# Editing a nanobody against a Thermofilaceae LAGLIDADG protein

The nanobody covers a mostly helical surface on a homing endonuclease LAGLIDADG domain-containing protein from Thermofilaceae. Aromatic and aliphatic side chains share this surface with several arginines, a lysine and a few acidic residues. All structures and binding outcomes here are computed, and none has been checked by experiment.

Target sequence: MSREPLRRVSYTERKSKKAEHGGVVQVCHFYPYTYSKKPEVSAVCPWSELVLFAESLGARLSGKRSLRVGDGVYKRLLVFGVVRERIRDPSKAGELREIVAGLDEYELHFWFAKFIAATERGRQALNRPARAFRVLYGLD

Starting nanobody: EVQLVESGGGLVQPGRSLTLSCAASGFTVEDNLMGWYRQAPGKQRELVAAILGRRIRYADSVKGRFTISRDNAKNSIYLQMNSLRPEDTALYYCAALLLPSFEDYWGQGTQVTVSS

Predicted complex (target, then binder):
């Protein structure tokens, strides 16, 4: 039995100019293939929250700074990360996980495709579709 | 060309019902995020109802009174408005968020006036 190709998610750390207290932000990078050299999406999202979500979806990973996941888990993690970056109240992260976990196949495809298409125009282009997501699912 | 054409607005008495229709062309309503928004004079445009696949969201102010539905064969969405109140008076817009476009698409709007 052939295995489904895996996709890769990793993170890097970046100093925030707004965090004059020496703040560090984690940027999650979403790679369409394990061998990809360039992410198709990047999002500011705590890595621990992304790992928690991946584990709740049944992913079992050994890497410290990367995840190798199947297509369905990858798409949900990407949608989560994009929206999570644009949520002002971090206490809503759990609700966001439940919503994204509960997206049916049509909803997941719609948001995944929309976010991928938006990224082709730059990171700020994600703001409008991410807002539409928050409005539809009551996270505004 | 993408078009959204609303119809069914009018003047009705409080407590009555009205059905709005939105006929779409240039895309398939089944595959896209569709919604009804409204704007009263001097107020911000607000969500009334939205539908994507099997997911439906209503504004709290209309929950239990309004129903959004989709007819894929007619490529249309509807808003059934029951127990209408004067505060439901507004210009009602059909809206769509399409793949792969960034832009929201809006109809011209249909006026609903609820008055004695």
């Amino acid at each position: 039995m052939s295995r489904e190709p895996l996709r890769r998610v990793s993170y890097t750390e970046r100093k925030s100019k707004k965090a004059e207290h020496g703040g560090v932000v984690q940027v999650c990078h979403f790679y369409p293939y394990t061998y990809s050299k360039k992410p198709e999406v990047s999002a500011v999202c705590p890595w621990s929250e992304l790992v928690l979500f991946a584990e709740s979806l049944g992913a079992r990973l050994s890497g410290k700074r990367s995840l190798r996941v199947g297509d369905g888990v990858y798409k949900r993690l990407l949608v989560f990360g994009v929206v999570r970056e644009r949520i002002r109240d971090p206490s809503k992260a759990g609700e966001l996980r439940e919503i994204v976990a509960g997206l049916d196949e049509y909803e997941l495809h719609f948001w995944f495709a929309k976010f991928i298409a938006a990224t082709e125009r730059g990171r700020q282009a994600l703001n409008r579709p991410a807002r539409a997501f928050r409005v539809l699912y009551g996270l505004d | 060309e993408v078009q959204l054409v609303e119809s069914g607005g009018g003047l009705v008495q409080p407590g009555r019902s009205l059905t709005l229709s939105c006929a779409a062309s240039g895309f398939t309503v089944e595959d896209n995020l569709m919604g009804w928004y409204r704007q009263a004079p001097g107020k911000q445009r607000e969500l009334v109802a939205a539908i994507l696949g099997r997911r439906i969201r209503y504004a709290d102010s209309v929950k239990g009174r309004f129903t959004i539905s989709r007819d894929n064969a007619k490529n249309s969405i509807y808003l059934q408005m029951n127990s209408l109140r004067p505060e439901d008076t507004a210009l009602y817009y059909c809206a769509a968020l399409l793949l792969p476009s960034f832009e929201d698409y809006w109809g011209q709007g249909t006026q609903v006036t609820v008055s004695s």

Numbering runs sequentially along each chain, without an antibody scheme. At the start, the binder's CDR1 and CDR2 loops sit over target F110, W111 and L136, while CDR3 lies along the stretch from target F110 to R121. Each design is made from the best design so far and compared with it.

## P100L

Binder P100, in CDR3, only grazes target K114. Changing it to leucine is expected to enhance affinity, and the edit is carried forward.

The leucine rests against target A117 and A118, and the nanobody shifts. Binder R54 gains a salt bridge to target D104 and contact with Y106, binder L33 trades target W111 for V135, and binder L98 loses its backbone hydrogen bond to target K114. Proline restricts the backbone, so the gain may come from freeing the loop as well as from new packing.

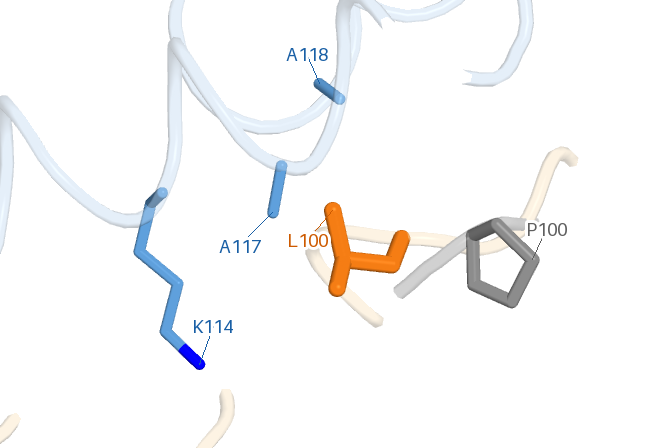
P100L near target K114, A117 and A118 (blue), with the old side chain in gray overlaid on the new pose and the new one in orange. Here and below, any dashes link polar atoms that lie close in one sampled model; a bond that most other predictions lack is treated as absent in the text.

## L100S

Serine now replaces the leucine lying against target A117 and A118. Predicted binding is stronger, making this the best design so far.

S100 only brushes target R121, but neighboring binder L99 gains a backbone hydrogen bond to that arginine. Leucine's packing appears dispensable, and a polar residue may let the loop settle more favorably.

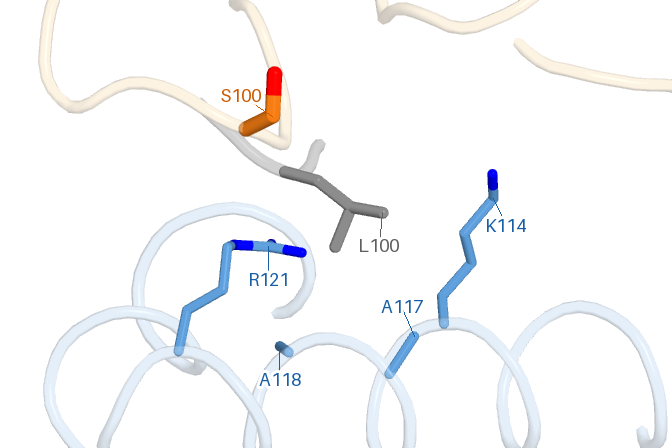
L100S with target K114, A117, A118 and R121.

## D104F

The binder has its own D104, in CDR3, which forms salt bridges with target R128 and R131. Phenylalanine here is predicted to be severely damaging, so aspartate stays.

No reliable bound arrangement emerges, leaving new contacts unknown. The likely cost is the loss of a negative charge facing the arginines.

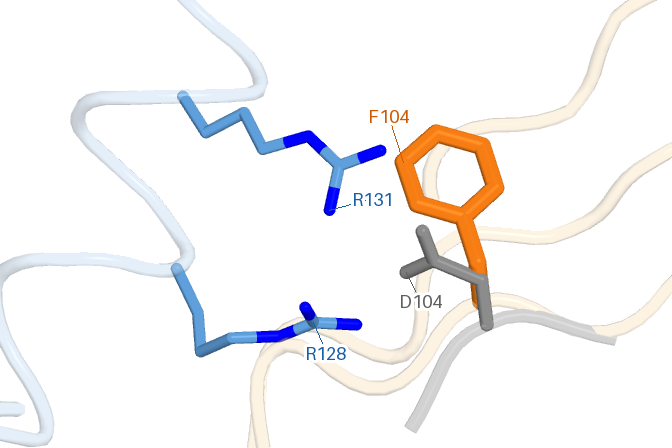
D104F overlaid on the earlier pose, beside target R128 and R131.

## S100Q

Binder S100, in marginal contact with target R121, becomes glutamine. The edit is predicted to be tolerated without a gain, and serine is kept.

Glutamine likewise just skims R121. With so little contact, the length of a polar side chain seems to matter little.

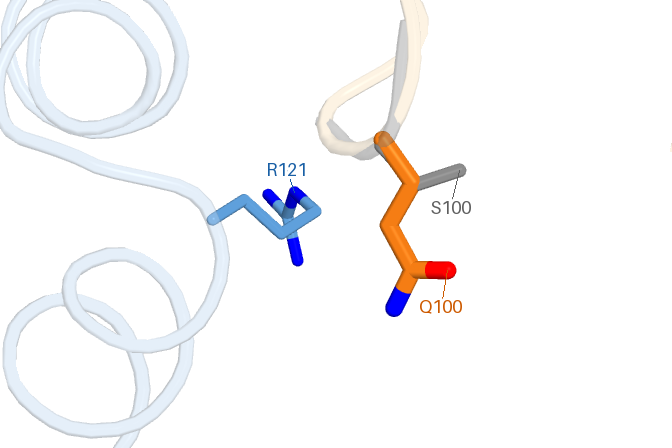
S100Q next to target R121.

## L99Y

Binder L99, in CDR3, leans on target K114 and has a backbone hydrogen bond with R121. With tyrosine there, the design is predicted to bind more weakly and is set aside.

The ring contacts target F110, A113 and K114, and the R121 bond is gone. Touching more of the target need not mean fitting better: a large, rigid ring may sit awkwardly against this helix.

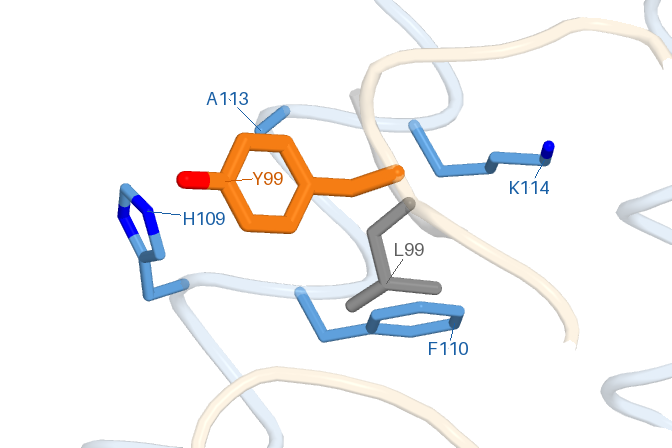
L99Y with target H109, F110, A113 and K114, the old binder overlaid on the new pose.

## E103D

This edit shortens binder E103, a CDR3 residue with a backbone hydrogen bond to target R128. Predicted binding is essentially unchanged, so glutamate remains.

Aspartate keeps that bond, suggesting that side-chain reach is unimportant. Elsewhere, the salt bridge from binder R54 to target D104 disappears at no evident net cost.

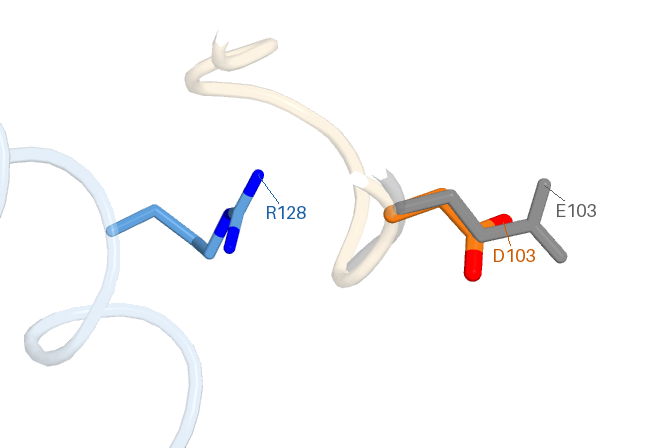
E103D beside target R128.

## R57F

Binder R57, in CDR2, hydrogen-bonds to the backbone of target V135, lies against L136 and G138, and forms a salt bridge with D140. Swapping in phenylalanine is expected to reduce affinity sharply, and arginine is retained.

The ring keeps only the G138 contact. The binder also loses R54's salt bridge and the backbone hydrogen bonds from its L98 and L99 to target R128 and R121, respectively. Arginine's polar contacts may therefore help position the whole nanobody.

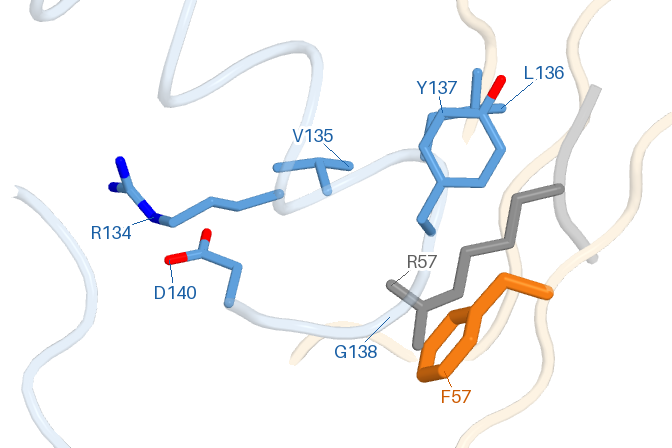
R57F among target R134, V135, L136, Y137, G138 and D140.

## L99V

Valine takes the place of binder L99, which contacts target K114 and R121. Affinity is expected to stay about the same, and leucine is kept.

The nanobody repositions, with valine against target F110 and A113. Binder E30 and D31 gain backbone hydrogen bonds to target Y106 as binder R54 leaves it, and binder L33 exchanges target A132 and V135 for F110. Valine gives up the R121 bond too, so that loss alone is unlikely to explain the tyrosine result, though the new contacts may compensate here.

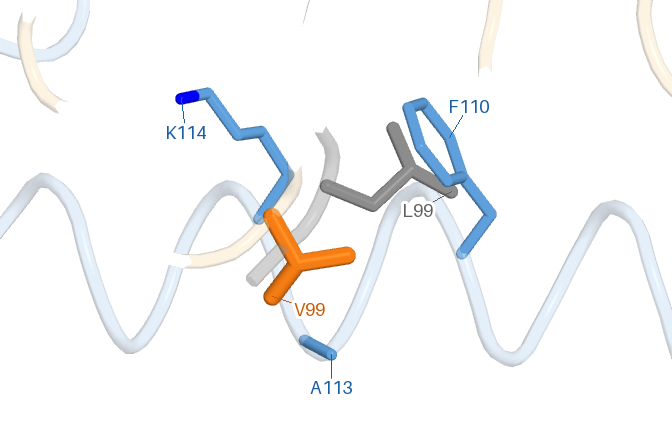
L99V with target F110, A113 and K114, the old binder overlaid on the new pose.

## E103A

Alanine removes the charge and most of the side chain from binder E103, whose backbone bonds to target R128. The change is predicted to be neutral and is not adopted.

The hydrogen bond survives again. Despite the nearby arginine, this position seems to contribute through its main chain and to need no negative charge.

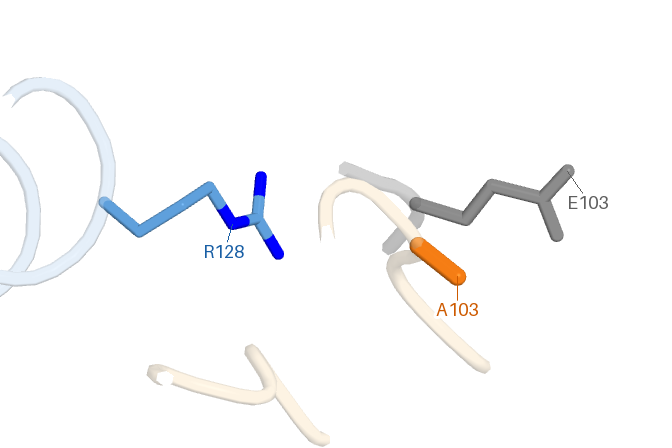
E103A beside target R128.

## L33D

Binder L33, in CDR1, nestles against target A132, V135 and L136. An aspartate here is expected to hurt badly, so leucine stays.

The variant cannot be placed on the target with confidence. Burying a carboxylate among nonpolar side chains would strip away its water without supplying a partner, which probably explains the result.

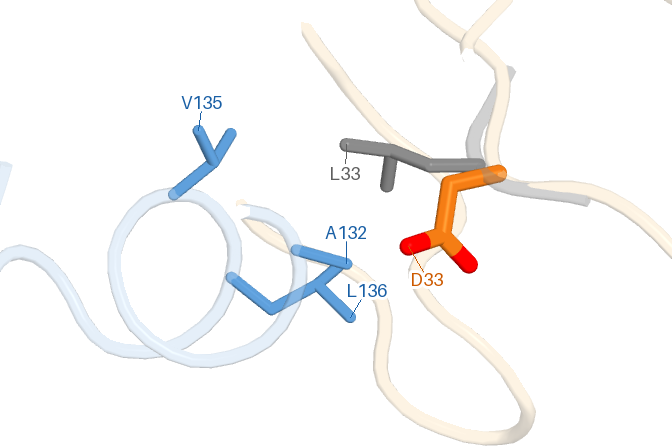
L33D overlaid on the earlier pose, with target A132, V135 and L136.

## L99E

Binder L99, alongside target K114 and backbone-bonded to R121, becomes glutamate. Predicted binding is weaker, and the edit is dropped.

In a shifted pose, glutamate hydrogen-bonds to target H109 and touches F110 and A113, without pairing with K114. Binder L33 moves from target A132 and V135 to F110 and W111, binder R55 pairs with target E107, and binder R54 leaves target Y106. Valine is tolerated against F110 and A113, so putting a charge on that nonpolar surface is a plausible cost.

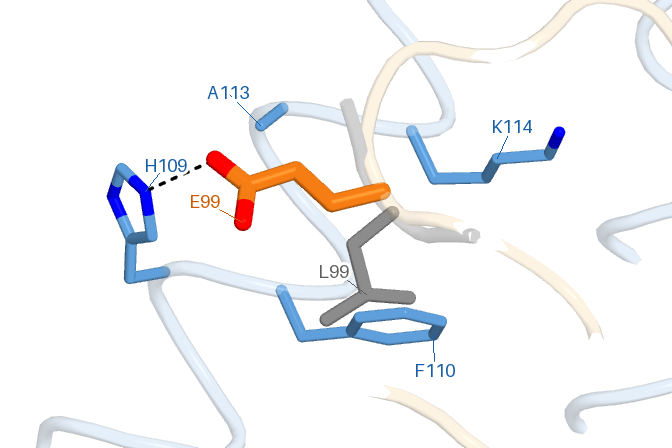
L99E with target H109, F110, A113 and K114, the old binder overlaid on the new pose.

## R57I

Isoleucine replaces binder R57, which spans target V135, L136, G138 and D140. This design is predicted to bind far more weakly and is discarded.

Its placement is too uncertain to assign contacts. A short, branched hydrocarbon can supply neither the hydrogen bond nor the salt bridge, the likely source of the loss.

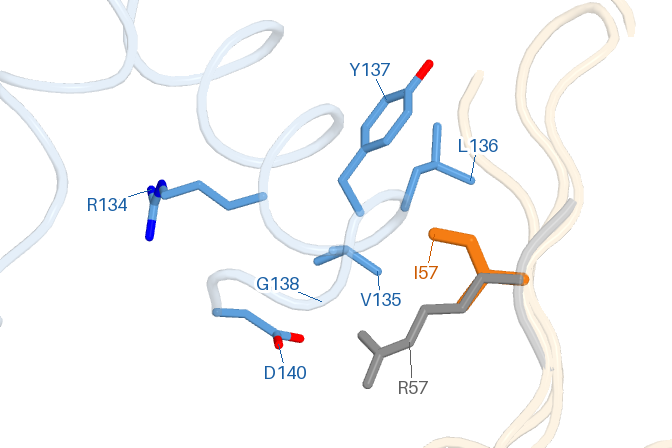
R57I overlaid on the earlier pose, near target V135, L136, G138 and D140.

## D104Q

Binder D104, the partner of target R128 and R131, becomes the longer, neutral glutamine. The edit is expected to reduce affinity greatly and is not kept.

No dependable complex is predicted. Glutamine can still accept hydrogen bonds, so polarity alone appears insufficient. Aspartate's charge probably matters, and perhaps its length does too.

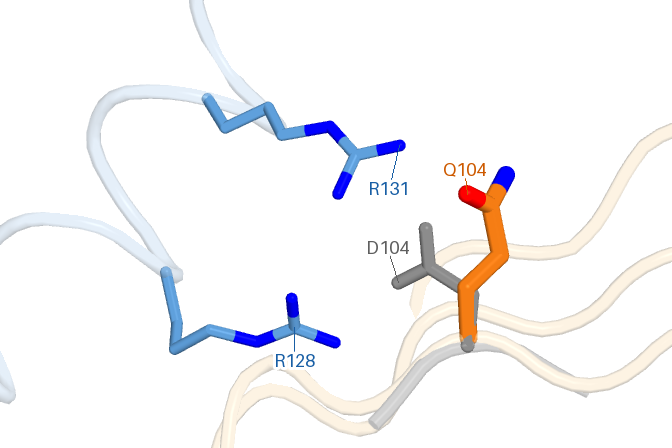
D104Q overlaid on the earlier pose, facing target R128 and R131.

## R57Q

Glutamine is also tried at binder R57, whose polar partners are target D140 and the V135 backbone. Predicted binding is much weaker, so arginine remains.

The modelled pose is too doubtful to interpret. Glutamine can donate hydrogen bonds, but presumably lacks the reach and positive charge this site favors.

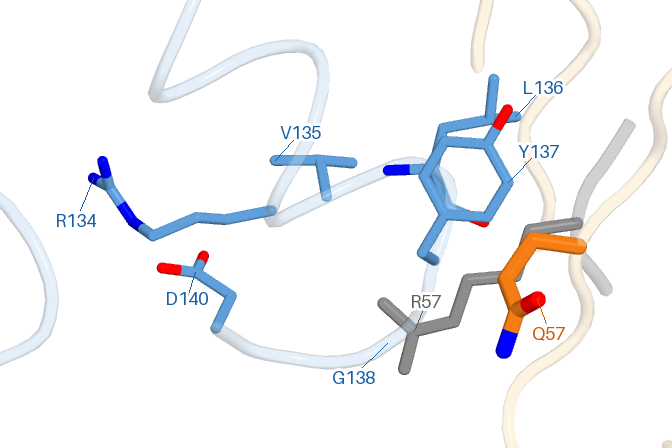
R57Q near target V135, L136, G138 and D140.

## R57Y

Tyrosine puts a ring and a hydroxyl where binder R57 meets target V135, L136, G138 and D140. It is predicted to be highly damaging and is passed over.

Of those partners, only L136 remains. As the nanobody shifts, its R55 pairs with target E107 and its L99 reaches target F110, while its R54 leaves target Y106 and its L97 leaves target R128 and R131. The hydroxyl apparently cannot stand in for arginine's charged tip.

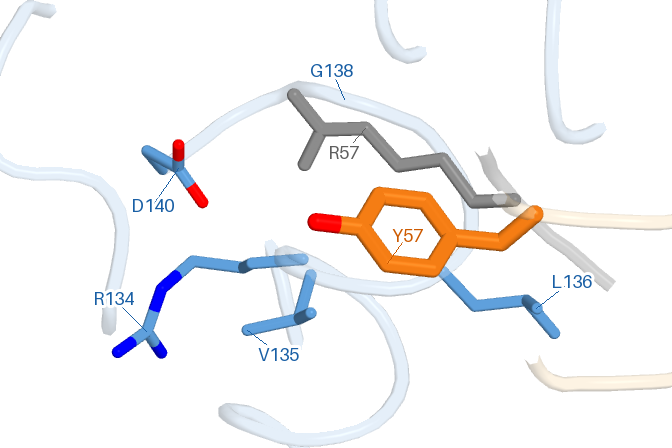
R57Y with target R134, V135, L136, G138 and D140.

## D104I

Here isoleucine replaces binder D104 opposite target R128 and R131. This is expected to hurt severely, and the best design so far is unchanged.

Again there is no trustworthy pose. Aromatic, neutral polar and aliphatic replacements fare alike, pointing to the missing negative charge as the common cause.

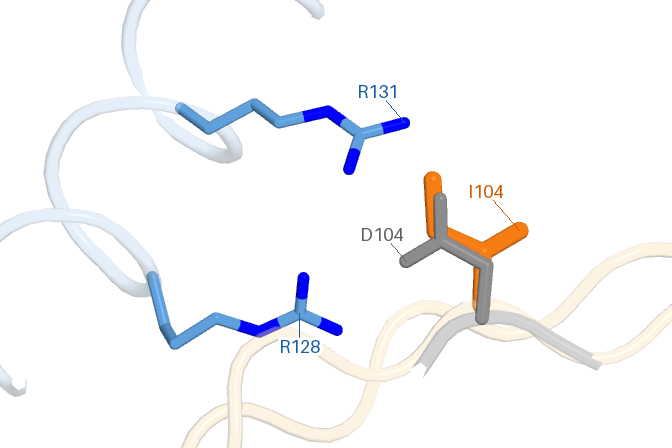
D104I overlaid on the earlier pose, next to target R128 and R131.

## R54L

Binder R54, in CDR2, forms a salt bridge with target D104 and rests on target Y106. The leucine variant is predicted to bind more weakly, so arginine stays.

Leucine preserves the Y106 contact but cannot pair with the aspartate. That is a tempting explanation, yet E103D loses the same bridge without a predicted penalty, so the contacts do not fully account for this result.

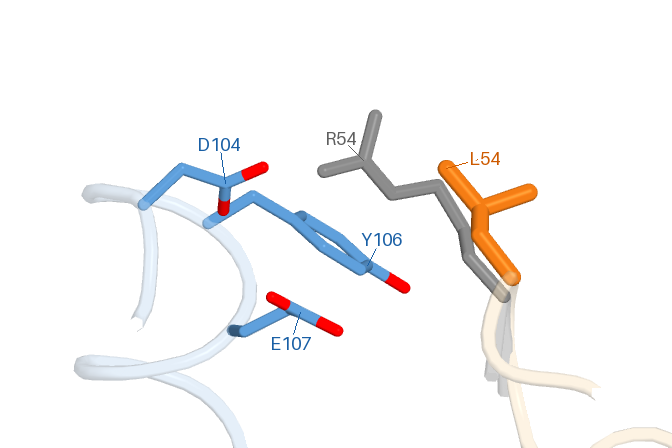
R54L with target D104, Y106 and E107.

## L33F

Phenylalanine enlarges binder L33 where it meets target A132, V135 and L136. Predicted binding is far weaker, and leucine is retained.

The ring keeps target A132 and L136 but swaps V135 for F110, while binder L99 loses its backbone hydrogen bond to target R121. Together with L33D, this suggests that the site selects for size and shape as well as nonpolar character.

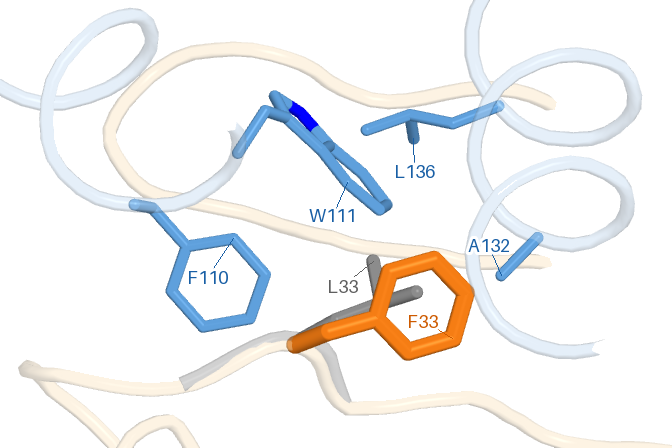
L33F with target F110, W111, A132 and L136, the old binder overlaid on the new pose.

## The resulting nanobody

The best design overall comes from P100L followed by L100S, so it differs from the start only by P100S. It is predicted to bind much more tightly than the starting nanobody, and its interface is modelled with confidence.

Final sequence: EVQLVESGGGLVQPGRSLTLSCAASGFTVEDNLMGWYRQAPGKQRELVAAILGRRIRYADSVKGRFTISRDNAKNSIYLQMNSLRPEDTALYYCAALLLSSFEDYWGQGTQVTVSS

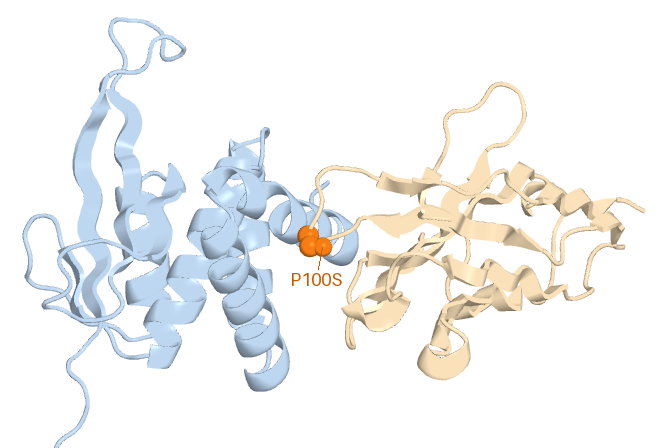
The whole final complex, with the target in pale blue, the binder in pale orange and the P100S side chain as orange spheres.

## What this target wants from a binder

The predictions favor a fitted hydrophobic contact supported by complementary charges. Among the positions tested, binder L33, R57 and D104 carry the interface. Leucine at 33 suits target A132, V135 and L136, arginine at 57 engages target D140 and the V135 backbone, and aspartate at 104 pairs with target R128 and R131. Arginine is also preferred over leucine at binder 54, by a smaller margin.

Elsewhere in CDR3, the predictions favor an aliphatic residue, leucine or valine, at 99 and a neutral polar one, serine or glutamine, at 100. Position 103 accepts glutamate, aspartate or alanine, probably because it holds target R128 through its backbone, as binder L98 and S101 do. Binder L52, R55, L97 and F102 add packing, but their preferences are untested.

For predicted affinity, avoid an acid or a bulky ring at binder 33 or 99, proline at 100, and above all the loss of L33's fit or of the charges at binder 57 and 104.